Engineer: The target is a DUF2808 domain-containing protein from Synechococcus sp., possibly just one domain of it.

Target sequence: MNVFRYMMIALLSLGLFPQPSFSKNLLPNIQEAYANPNSTGTVFSNYYILINIGHGNIEALSMTIPKKLGVINGISVIDEAGNKVEMSYTIDNYLVRLSFDKPVHQENLKIVLKSVKDSNINARSWFFYLSAKLRGESDFIPFGTARINTYD

Starting minibinder: DDDDDDDDEALAAEILRLYREAKRLAAEAEARGNANATAILERQIKIDMAENPGDFELLILSLRFHIEWLEDYMAKHSQ

This is the structural model for those sequences.
Amino acid sequence: MNVFRYMMIALLSLGLFPQPSFSKNLLPNIQEAYANPNSTGTVFSNYYILINIGHGNIEALSMTIPKKLGVINGISVIDEAGNKVEMSYTIDNYLVRLSFDKPVHQENLKIVLKSVKDSNINARSWFFYLSAKLRGESDFIPFGTARINTYD
Amino acid sequence: DDDDDDDDEALAAEILRLYREAKRLAAEAEARGNANATAILERQIKIDMAENPGDFELLILSLRFHIEWLEDYMAKHSQ
């Protein structure tokens, strides 16, 4: 039995039909995610998550960190031109919170996890779950899951 | 690993189970005032599948994180 056929049948039976009333270009979406260098033997790497901001007025971003990911030595956000975007961040119990005091007007942002030391010798996939809080809203809303691969 | 049909079948079954659970929780969140909970879930899954075709592991993890978000929402709005 082809599992792809199972997936297609299951998804169709669940009624995944386009919802014309939910036109939310307000949430960001993930465009790309990668490590550089992407080798598991590297002393440190920067991890990058590129997001398209969408049309929403972003107040904050939230990101889960894989439990076994190594030390993260800072977080920055840059725009397409490489210019630093002002934000503050906290890291607490595998949860990153990024806060933007000023409205984000850029079309795209790159989140940079600086100098990540991956202590795992073997190739890995690291998964990050992202949520956004729009200005005027009380809750974070999930918008994507990023995969960053490392290679041995 | 080349036992892909058996592994894929198990992954697809887990995805279906998680999706049904997420849908149930989304309906409960709507009853508590989050009118968009189901639409947000459907958006997430549509994007995950479109951007990552065939990535069952990502979809499973995304669903698990989404379920946690729904549970946290309901804990915050339980009064």

All structures and binding effects here are computed, not measured, and may be mistaken.

The first mutant is Leu58 to Val, in the binder's third helix. The leucine rests against the target's Phe127 and Thr145. What happens?

Analyst: Predicted affinity decreases sharply, and no reliable binding arrangement emerges. Valine is shorter and less suited to a helix, so it probably fills this site poorly. The starting design remains our template, the best so far.

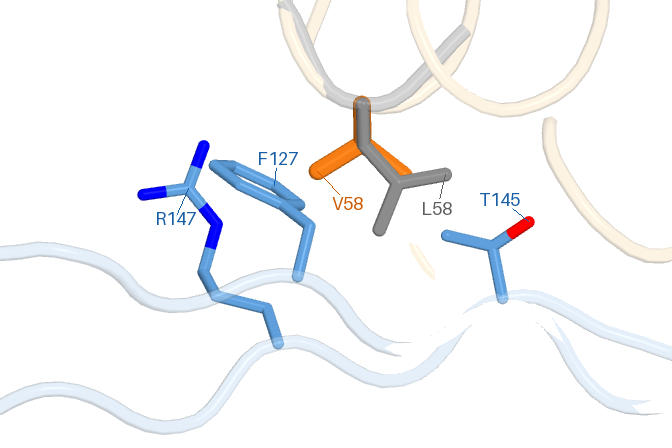
Leu58 to Val overlaid on the earlier pose near target Phe127, Thr145 and Arg147, with the old side chain gray, the new one orange and target residues blue. In every panel, a dashed line is a polar contact in that particular model; the description keeps to bonds found in a majority of the models.

Engineer: What about Gln44 to Glu, Phe65 to Thr and His66 to Met together? Gln44, in the second helix, grazes the target strand from Pro142 to Thr145. In the third, Phe65 lies against target Tyr129, while His66 hydrogen-bonds to that tyrosine and contacts Pro142.

Analyst: The calculation strongly disfavors this mutant and cannot place it with confidence. Removing both rings beside Tyr129 may be costly, as may the added charge, but the effects can't be separated.

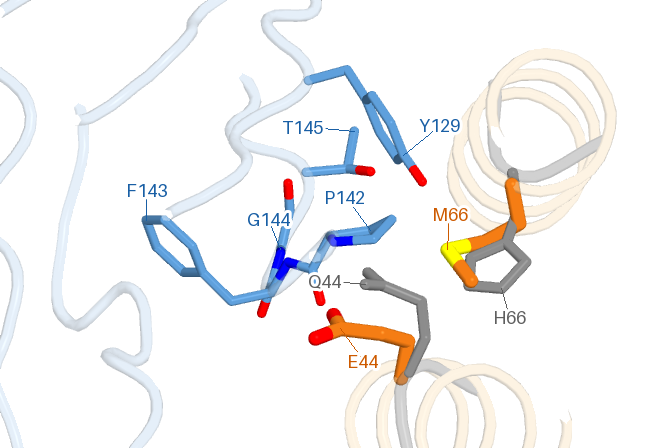
Gln44 to Glu and His66 to Met overlaid on the earlier pose, with target Tyr129 and Pro142 through Thr145.

Engineer: Farther along the third helix, Tyr73 leans on the target's Asp139. How does Tyr73 to Phe fare?

Analyst: It is inferior by the score. Phenylalanine only skims Asp139, suggesting that the hydroxyl makes tyrosine a better neighbor for an acidic group.

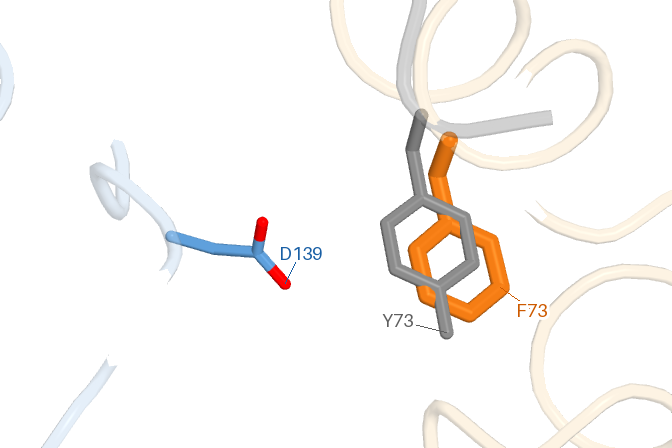
Tyr73 to Phe beside target Asp139.

Engineer: And Glu42 to Trp? This second-helix glutamate touches the target's Leu16.

Analyst: That is predicted to be harmful, and the binder's position becomes uncertain. The bulky ring may be hard to accommodate, though no dependable contacts show this.

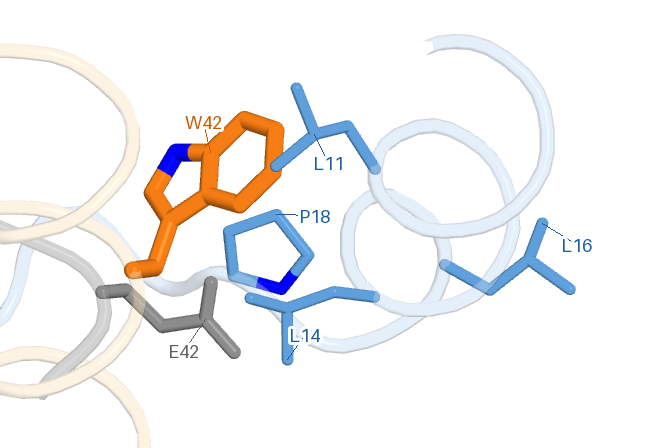
Glu42 to Trp with target Leu11, Leu14, Leu16 and Pro18.

Engineer: Phe56 starts the third helix and sits against target Val3 and Met7. What does Phe56 to Arg do?

Analyst: Predicted affinity falls steeply, with no trustworthy pose. A positive charge is probably a poor partner for those nonpolar residues, especially near the target's Arg5.

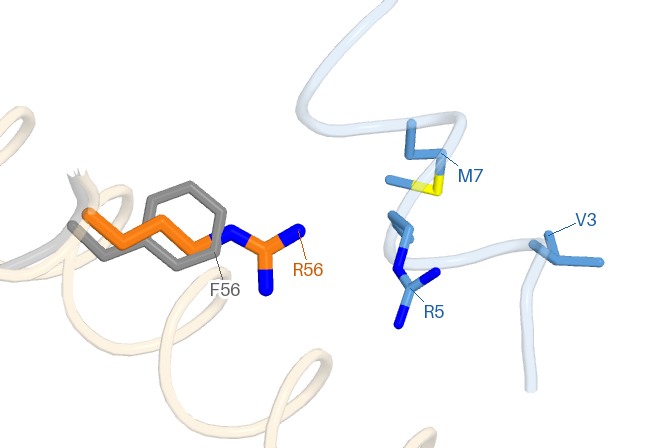
Phe56 to Arg with target Val3, Arg5 and Met7.

Engineer: Then take Phe56 to Leu, facing the same Val3 and Met7.

Analyst: It is disfavored too, though less severely. Leucine contacts target Arg5 instead, and the binder's Asp8 forms a salt bridge with that arginine. Staying nonpolar seems to limit the damage without replacing the ring's broad surface.

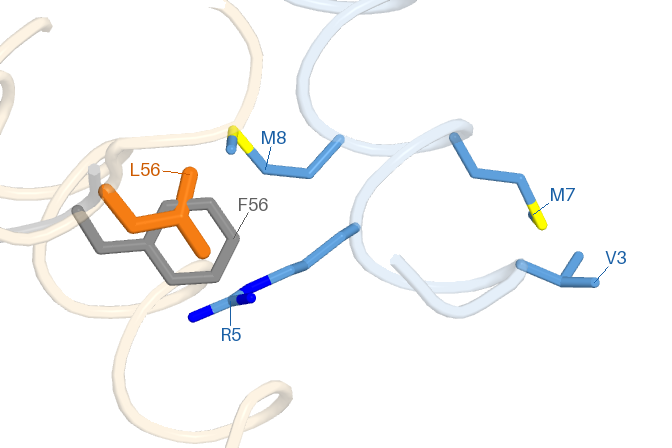
Phe56 to Leu with target Val3, Arg5, Met7 and Met8.

Engineer: Asn52, in the loop before the third helix, has no consistent contact with the target. What about Asn52 to Tyr?

Analyst: Predicted affinity increases greatly, and this becomes the template. Tyrosine lies against target Arg147 and hydrogen-bonds to the backbone of Thr145 and Arg147. The binder's Arg43 also reaches target Pro20 and Phe143, and Gln44 settles against Gly144, although Glu57 loses its salt bridge to Arg147. Tyrosine likely suits this strand because it offers both a flat face for arginine and a hydroxyl for exposed backbone.

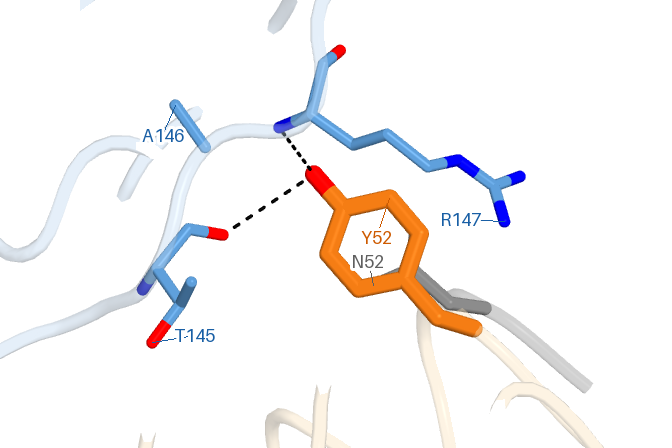
Asn52 to Tyr with target Thr145, Ala146 and Arg147.

Engineer: In this template, Leu58 touches target Arg147 as well as Phe127 and Thr145. How does Leu58 to Val do here?

Analyst: It is far inferior by the score. Valine retains only Phe127, and the binder's Arg43 loses its contacts with target Pro20 and Phe143 and its backbone hydrogen bond to Pro28. Leucine's reach appears to help seat the wider interface.

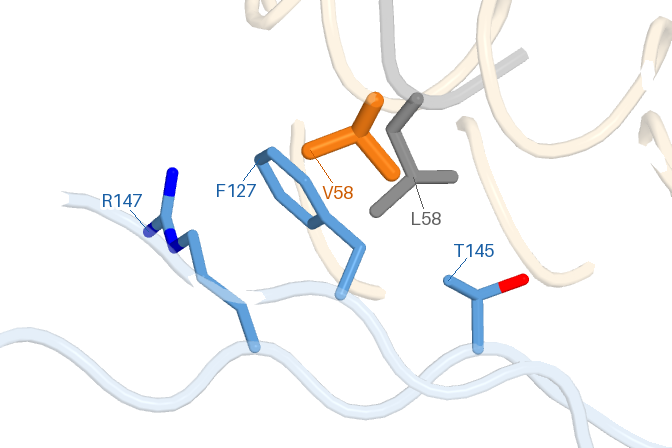
Leu58 to Val with target Phe127, Thr145 and Arg147.

Engineer: Consider Leu16 to Trp, Gln44 to Leu and Leu58 to Gln. The binder's Leu16, in the first helix, now has no stable contact. Gln44 meets target Tyr129 and hydrogen-bonds to Thr145 and the Gly144 backbone, and Leu58 occupies its usual site.

Analyst: The combination is predicted to be very harmful, leaving the complex ill-defined. Position 44 can no longer make side-chain hydrogen bonds, and position 58 turns polar beside Phe127. Either could matter, as could the tryptophan.

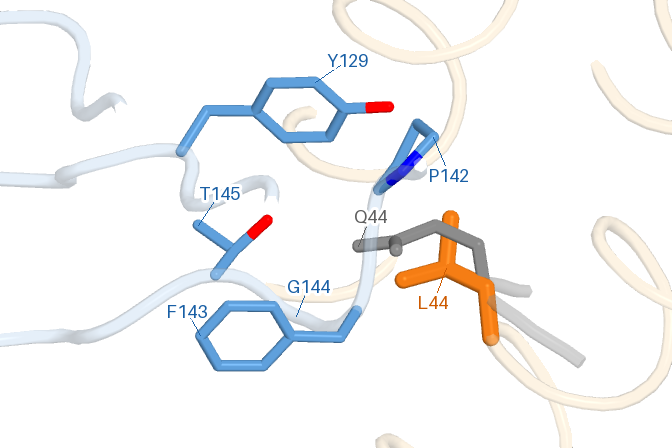
Gln44 to Leu with target Tyr129 and Pro142 through Thr145.

Engineer: What about His66 to Asn alone? The histidine hydrogen-bonds to target Tyr129 and rests on Pro142.

Analyst: Predicted affinity drops a long way, and no convincing pose is found. Asparagine can hydrogen-bond, so polarity alone seems insufficient. The ring's shape and reach probably count.

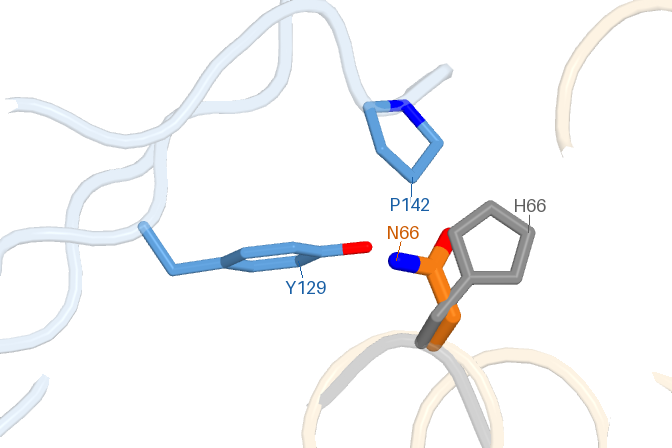
His66 to Asn overlaid on the earlier pose, with target Tyr129 and Pro142.

Engineer: Next come Ala12 to Ile, Leu58 to Tyr and Leu61 to Ala. Ala12, in the first helix, makes no lasting contact. Both leucines meet target Phe127 from the third helix, with Leu58 also on Thr145 and Arg147.

Analyst: This set is heavily disfavored by the calculation, and its placement is unreliable. Tyrosine might crowd the site that leucine fills, but no single substitution can be blamed.

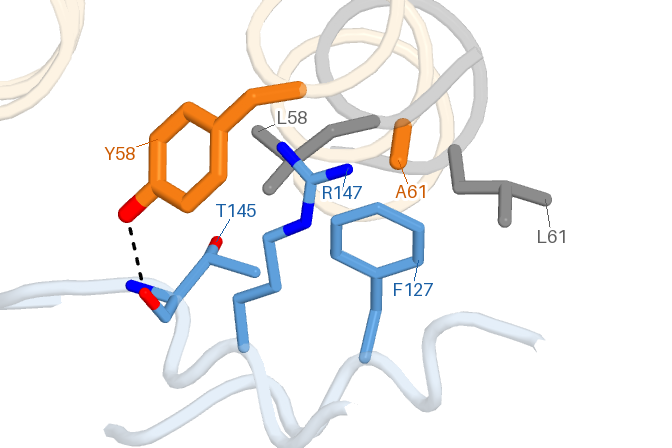
Leu58 to Tyr and Leu61 to Ala with target Phe127, Thr145 and Arg147.

Engineer: And Glu42 to Pro, Leu59 to Gln and Phe65 to Tyr? Glu42 now contacts target Phe17 and Pro18, Leu59 in the third helix has no regular target partner, and Phe65 covers Thr64 and Tyr129.

Analyst: The mutant is much inferior by the score, without a credible pose. Proline could disrupt the second helix, so this says little about the other substitutions individually.

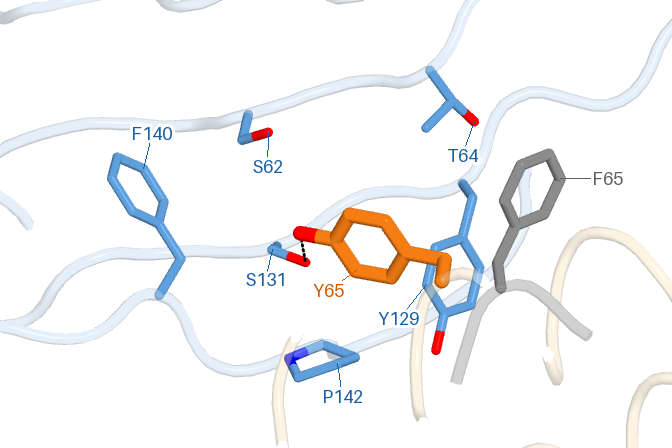
Phe65 to Tyr with target Ser62, Thr64, Tyr129, Ser131, Phe140 and Pro142.

Engineer: What does Gln44 to Asn do? The glutamine lies by target Tyr129 and Gly144, hydrogen-bonding to Thr145 and the Gly144 backbone.

Analyst: It is favored by the calculation and becomes the template. The binder shifts, and asparagine hydrogen-bonds to the backbone of target Pro142 while touching Phe143. The binder's Phe65 gains Pro142, though its Tyr19 and Glu42 lose target Phe17 and Arg43 loses Pro20. The shorter amide may fit this strand more snugly while still bonding to it.

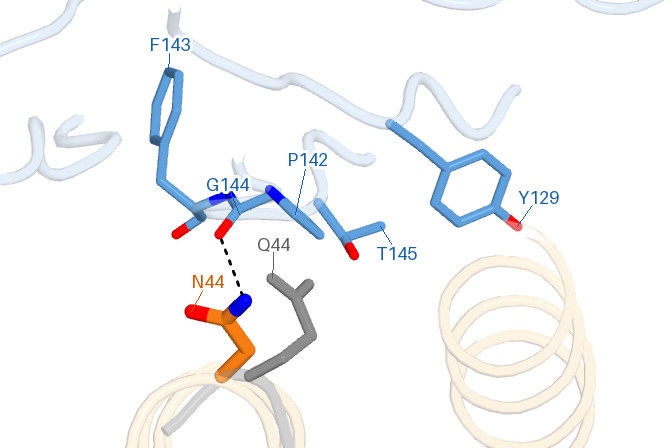
Gln44 to Asn with target Tyr129 and Pro142 through Thr145.

Engineer: Now Glu42 to Arg, Glu51 to Arg and Leu58 to Val. Glu42 just brushes target Pro18, Glu51 at the second helix's end has no persistent contact, and Leu58 spans Phe127, Thr145 and Arg147.

Analyst: Predicted affinity decreases greatly. In a shifted pose, Arg42 finds no stable partner, Arg51 grazes target Asn29 and Ile30, and Val58 misses Thr145. The binder's Arg43 and Asp48 lose hydrogen bonds to Phe143 and Thr145 respectively, and its Leu16 leaves target Leu11. Valine is a likely cause given its earlier results, but the charge reversals may contribute.

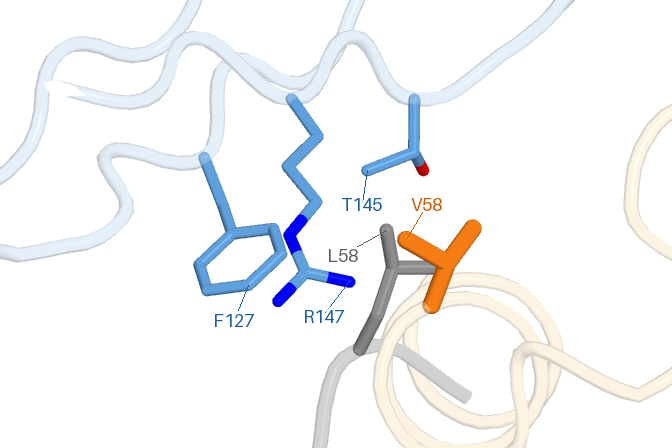
Leu58 to Val with target Phe127, Thr145 and Arg147.

Engineer: How about Asp8 to Gln, Asn36 to Leu and Leu61 to Gly? Asp8 in the first helix touches target Val3, Asn36 in a loop touches Phe22, and Leu61 touches Phe127.

Analyst: Together they are predicted to be helpful, and all are carried into the template. Gln8 meets target Arg5, Leu36 stays on Phe22, and Gly61 lightly contacts Tyr129. As the binder repositions, its Tyr52 rests on Thr145, Asp55 reaches Phe127, and Leu58 gains a backbone hydrogen bond with Tyr129. Leucine may suit Phe22's ring, and glycine may let the helix approach more closely, but the credit can't be divided.

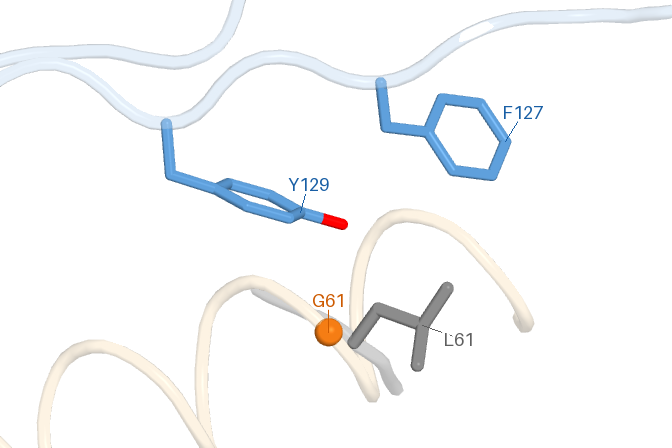
Leu61 to Gly with target Phe127 and Tyr129.

Engineer: What about Ala12 to Leu, where the alanine still has no consistent target contact?

Analyst: It is predicted to be harmless, with no clear gain, so the template keeps alanine. Leucine doesn't engage the target either, which probably explains the indifference.

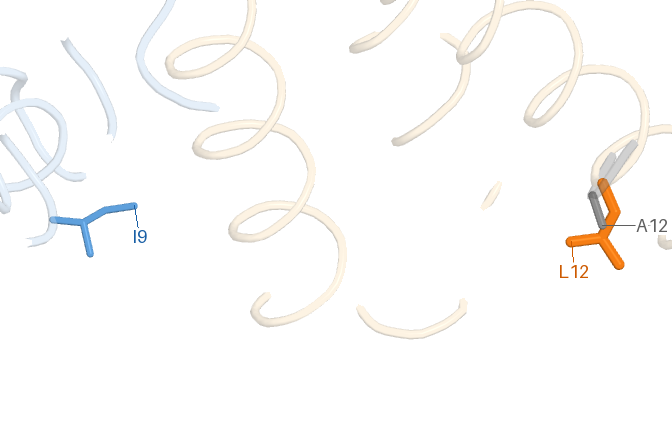
Ala12 to Leu with target Ile9.

Engineer: Asp55, in the loop with Tyr52, touches target Phe127 and forms a salt bridge with Arg147. What follows from Asp55 to Glu?

Analyst: Predicted affinity is about unchanged, and aspartate stays. Glutamate keeps the salt bridge but leaves Phe127. The pose moves, bringing the binder's Ile15, Tyr19 and Met49 onto target Met7, Leu11 and Met8 respectively, while Glu57 loses Phe127 and Leu58 loses Arg147. The gains and losses may cancel, with either acid serving Arg147.

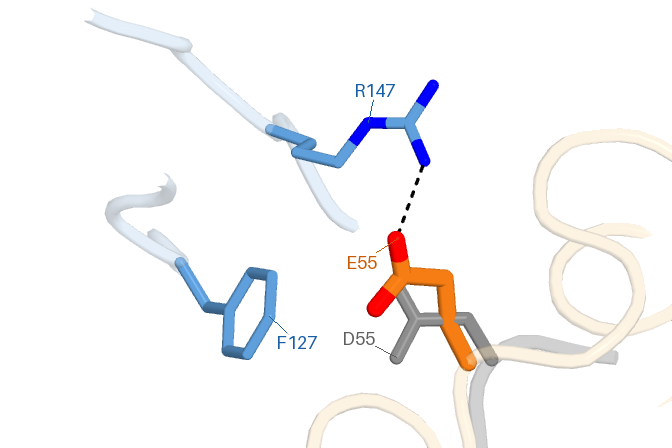
Asp55 to Glu with target Phe127 and Arg147.

Engineer: Take Leu16 to Ile, Ile47 to Asp and Gly61 to Phe. The binder's Leu16 has no firm contact, Ile47 in the second helix skims target Asn29, and Gly61 skims Tyr129.

Analyst: The calculation disfavors this by a wide margin. Ile16 grazes target Met7, Asp47 has no stable partner, and Phe61 presses against Phe127, Phe128, Tyr129 and Thr145. The binder's Arg43 and Phe56 gain contacts with target Leu27 and Met8, but the recent gains at Tyr52, Asp55 and Leu58 disappear. The ring may wedge the helix away, although the other substitutions could share responsibility.

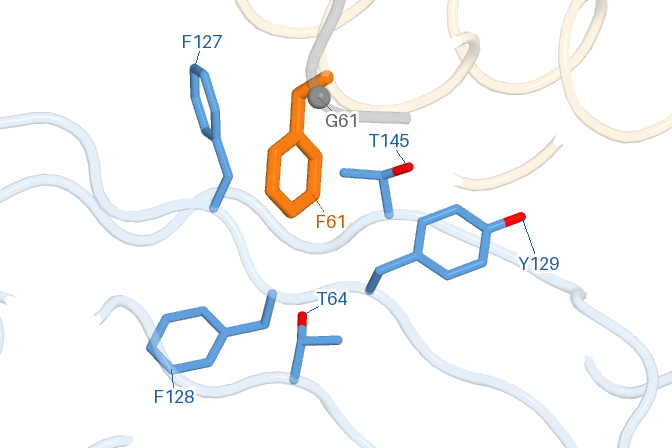
Gly61 to Phe with target Thr64, Phe127, Phe128, Tyr129 and Thr145.

Engineer: Which design comes out best overall?

Analyst: The template carrying Asp8 to Gln, Asn36 to Leu, Gln44 to Asn, Asn52 to Tyr and Leu61 to Gly. It is far superior to the start by the score, with a confidently predicted interface.

Final sequence: DDDDDDDQEALAAEILRLYREAKRLAAEAEARGNALATAILERNIKIDMAEYPGDFELLIGSLRFHIEWLEDYMAKHSQ

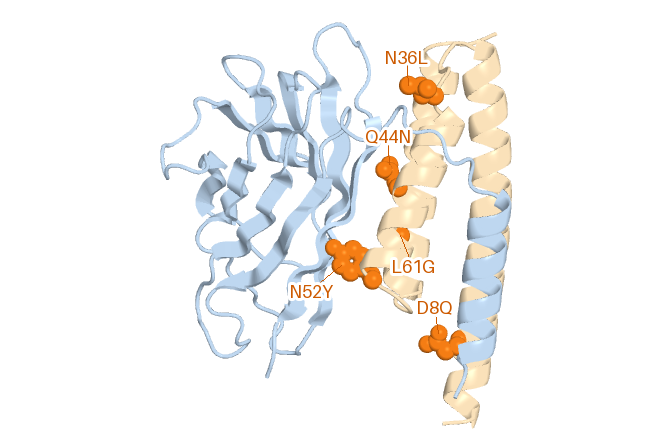
The whole final complex, with the target pale blue, the binder pale orange and side chains that differ from the start as orange spheres.

Engineer: So what does this target want from a binder?

Analyst: The predictions favor close packing and hydrogen bonding along the target strands bearing Phe127, Tyr129 and Pro142 through Arg147. On the binder, that means tyrosine at 52 for Arg147 and the nearby backbone, leucine at 58 for Phe127 and Thr145, a short amide at 44 for the Pro142 backbone, and histidine at 66 against Pro142. Either acid at 55 pairs with Arg147. Arg43, Asp48, Phe65 and Trp69 also support the modelled interface, though none is varied alone. Glycine at 61 and leucine at 36 are favored only as part of a combination.

The predictions argue against valine at 58, asparagine at 66, tryptophan at 42 and, from the starting design, replacing Phe56 with arginine or leucine or removing Tyr73's hydroxyl. Proline in the second helix and a large ring at 61 are suspect on less direct evidence.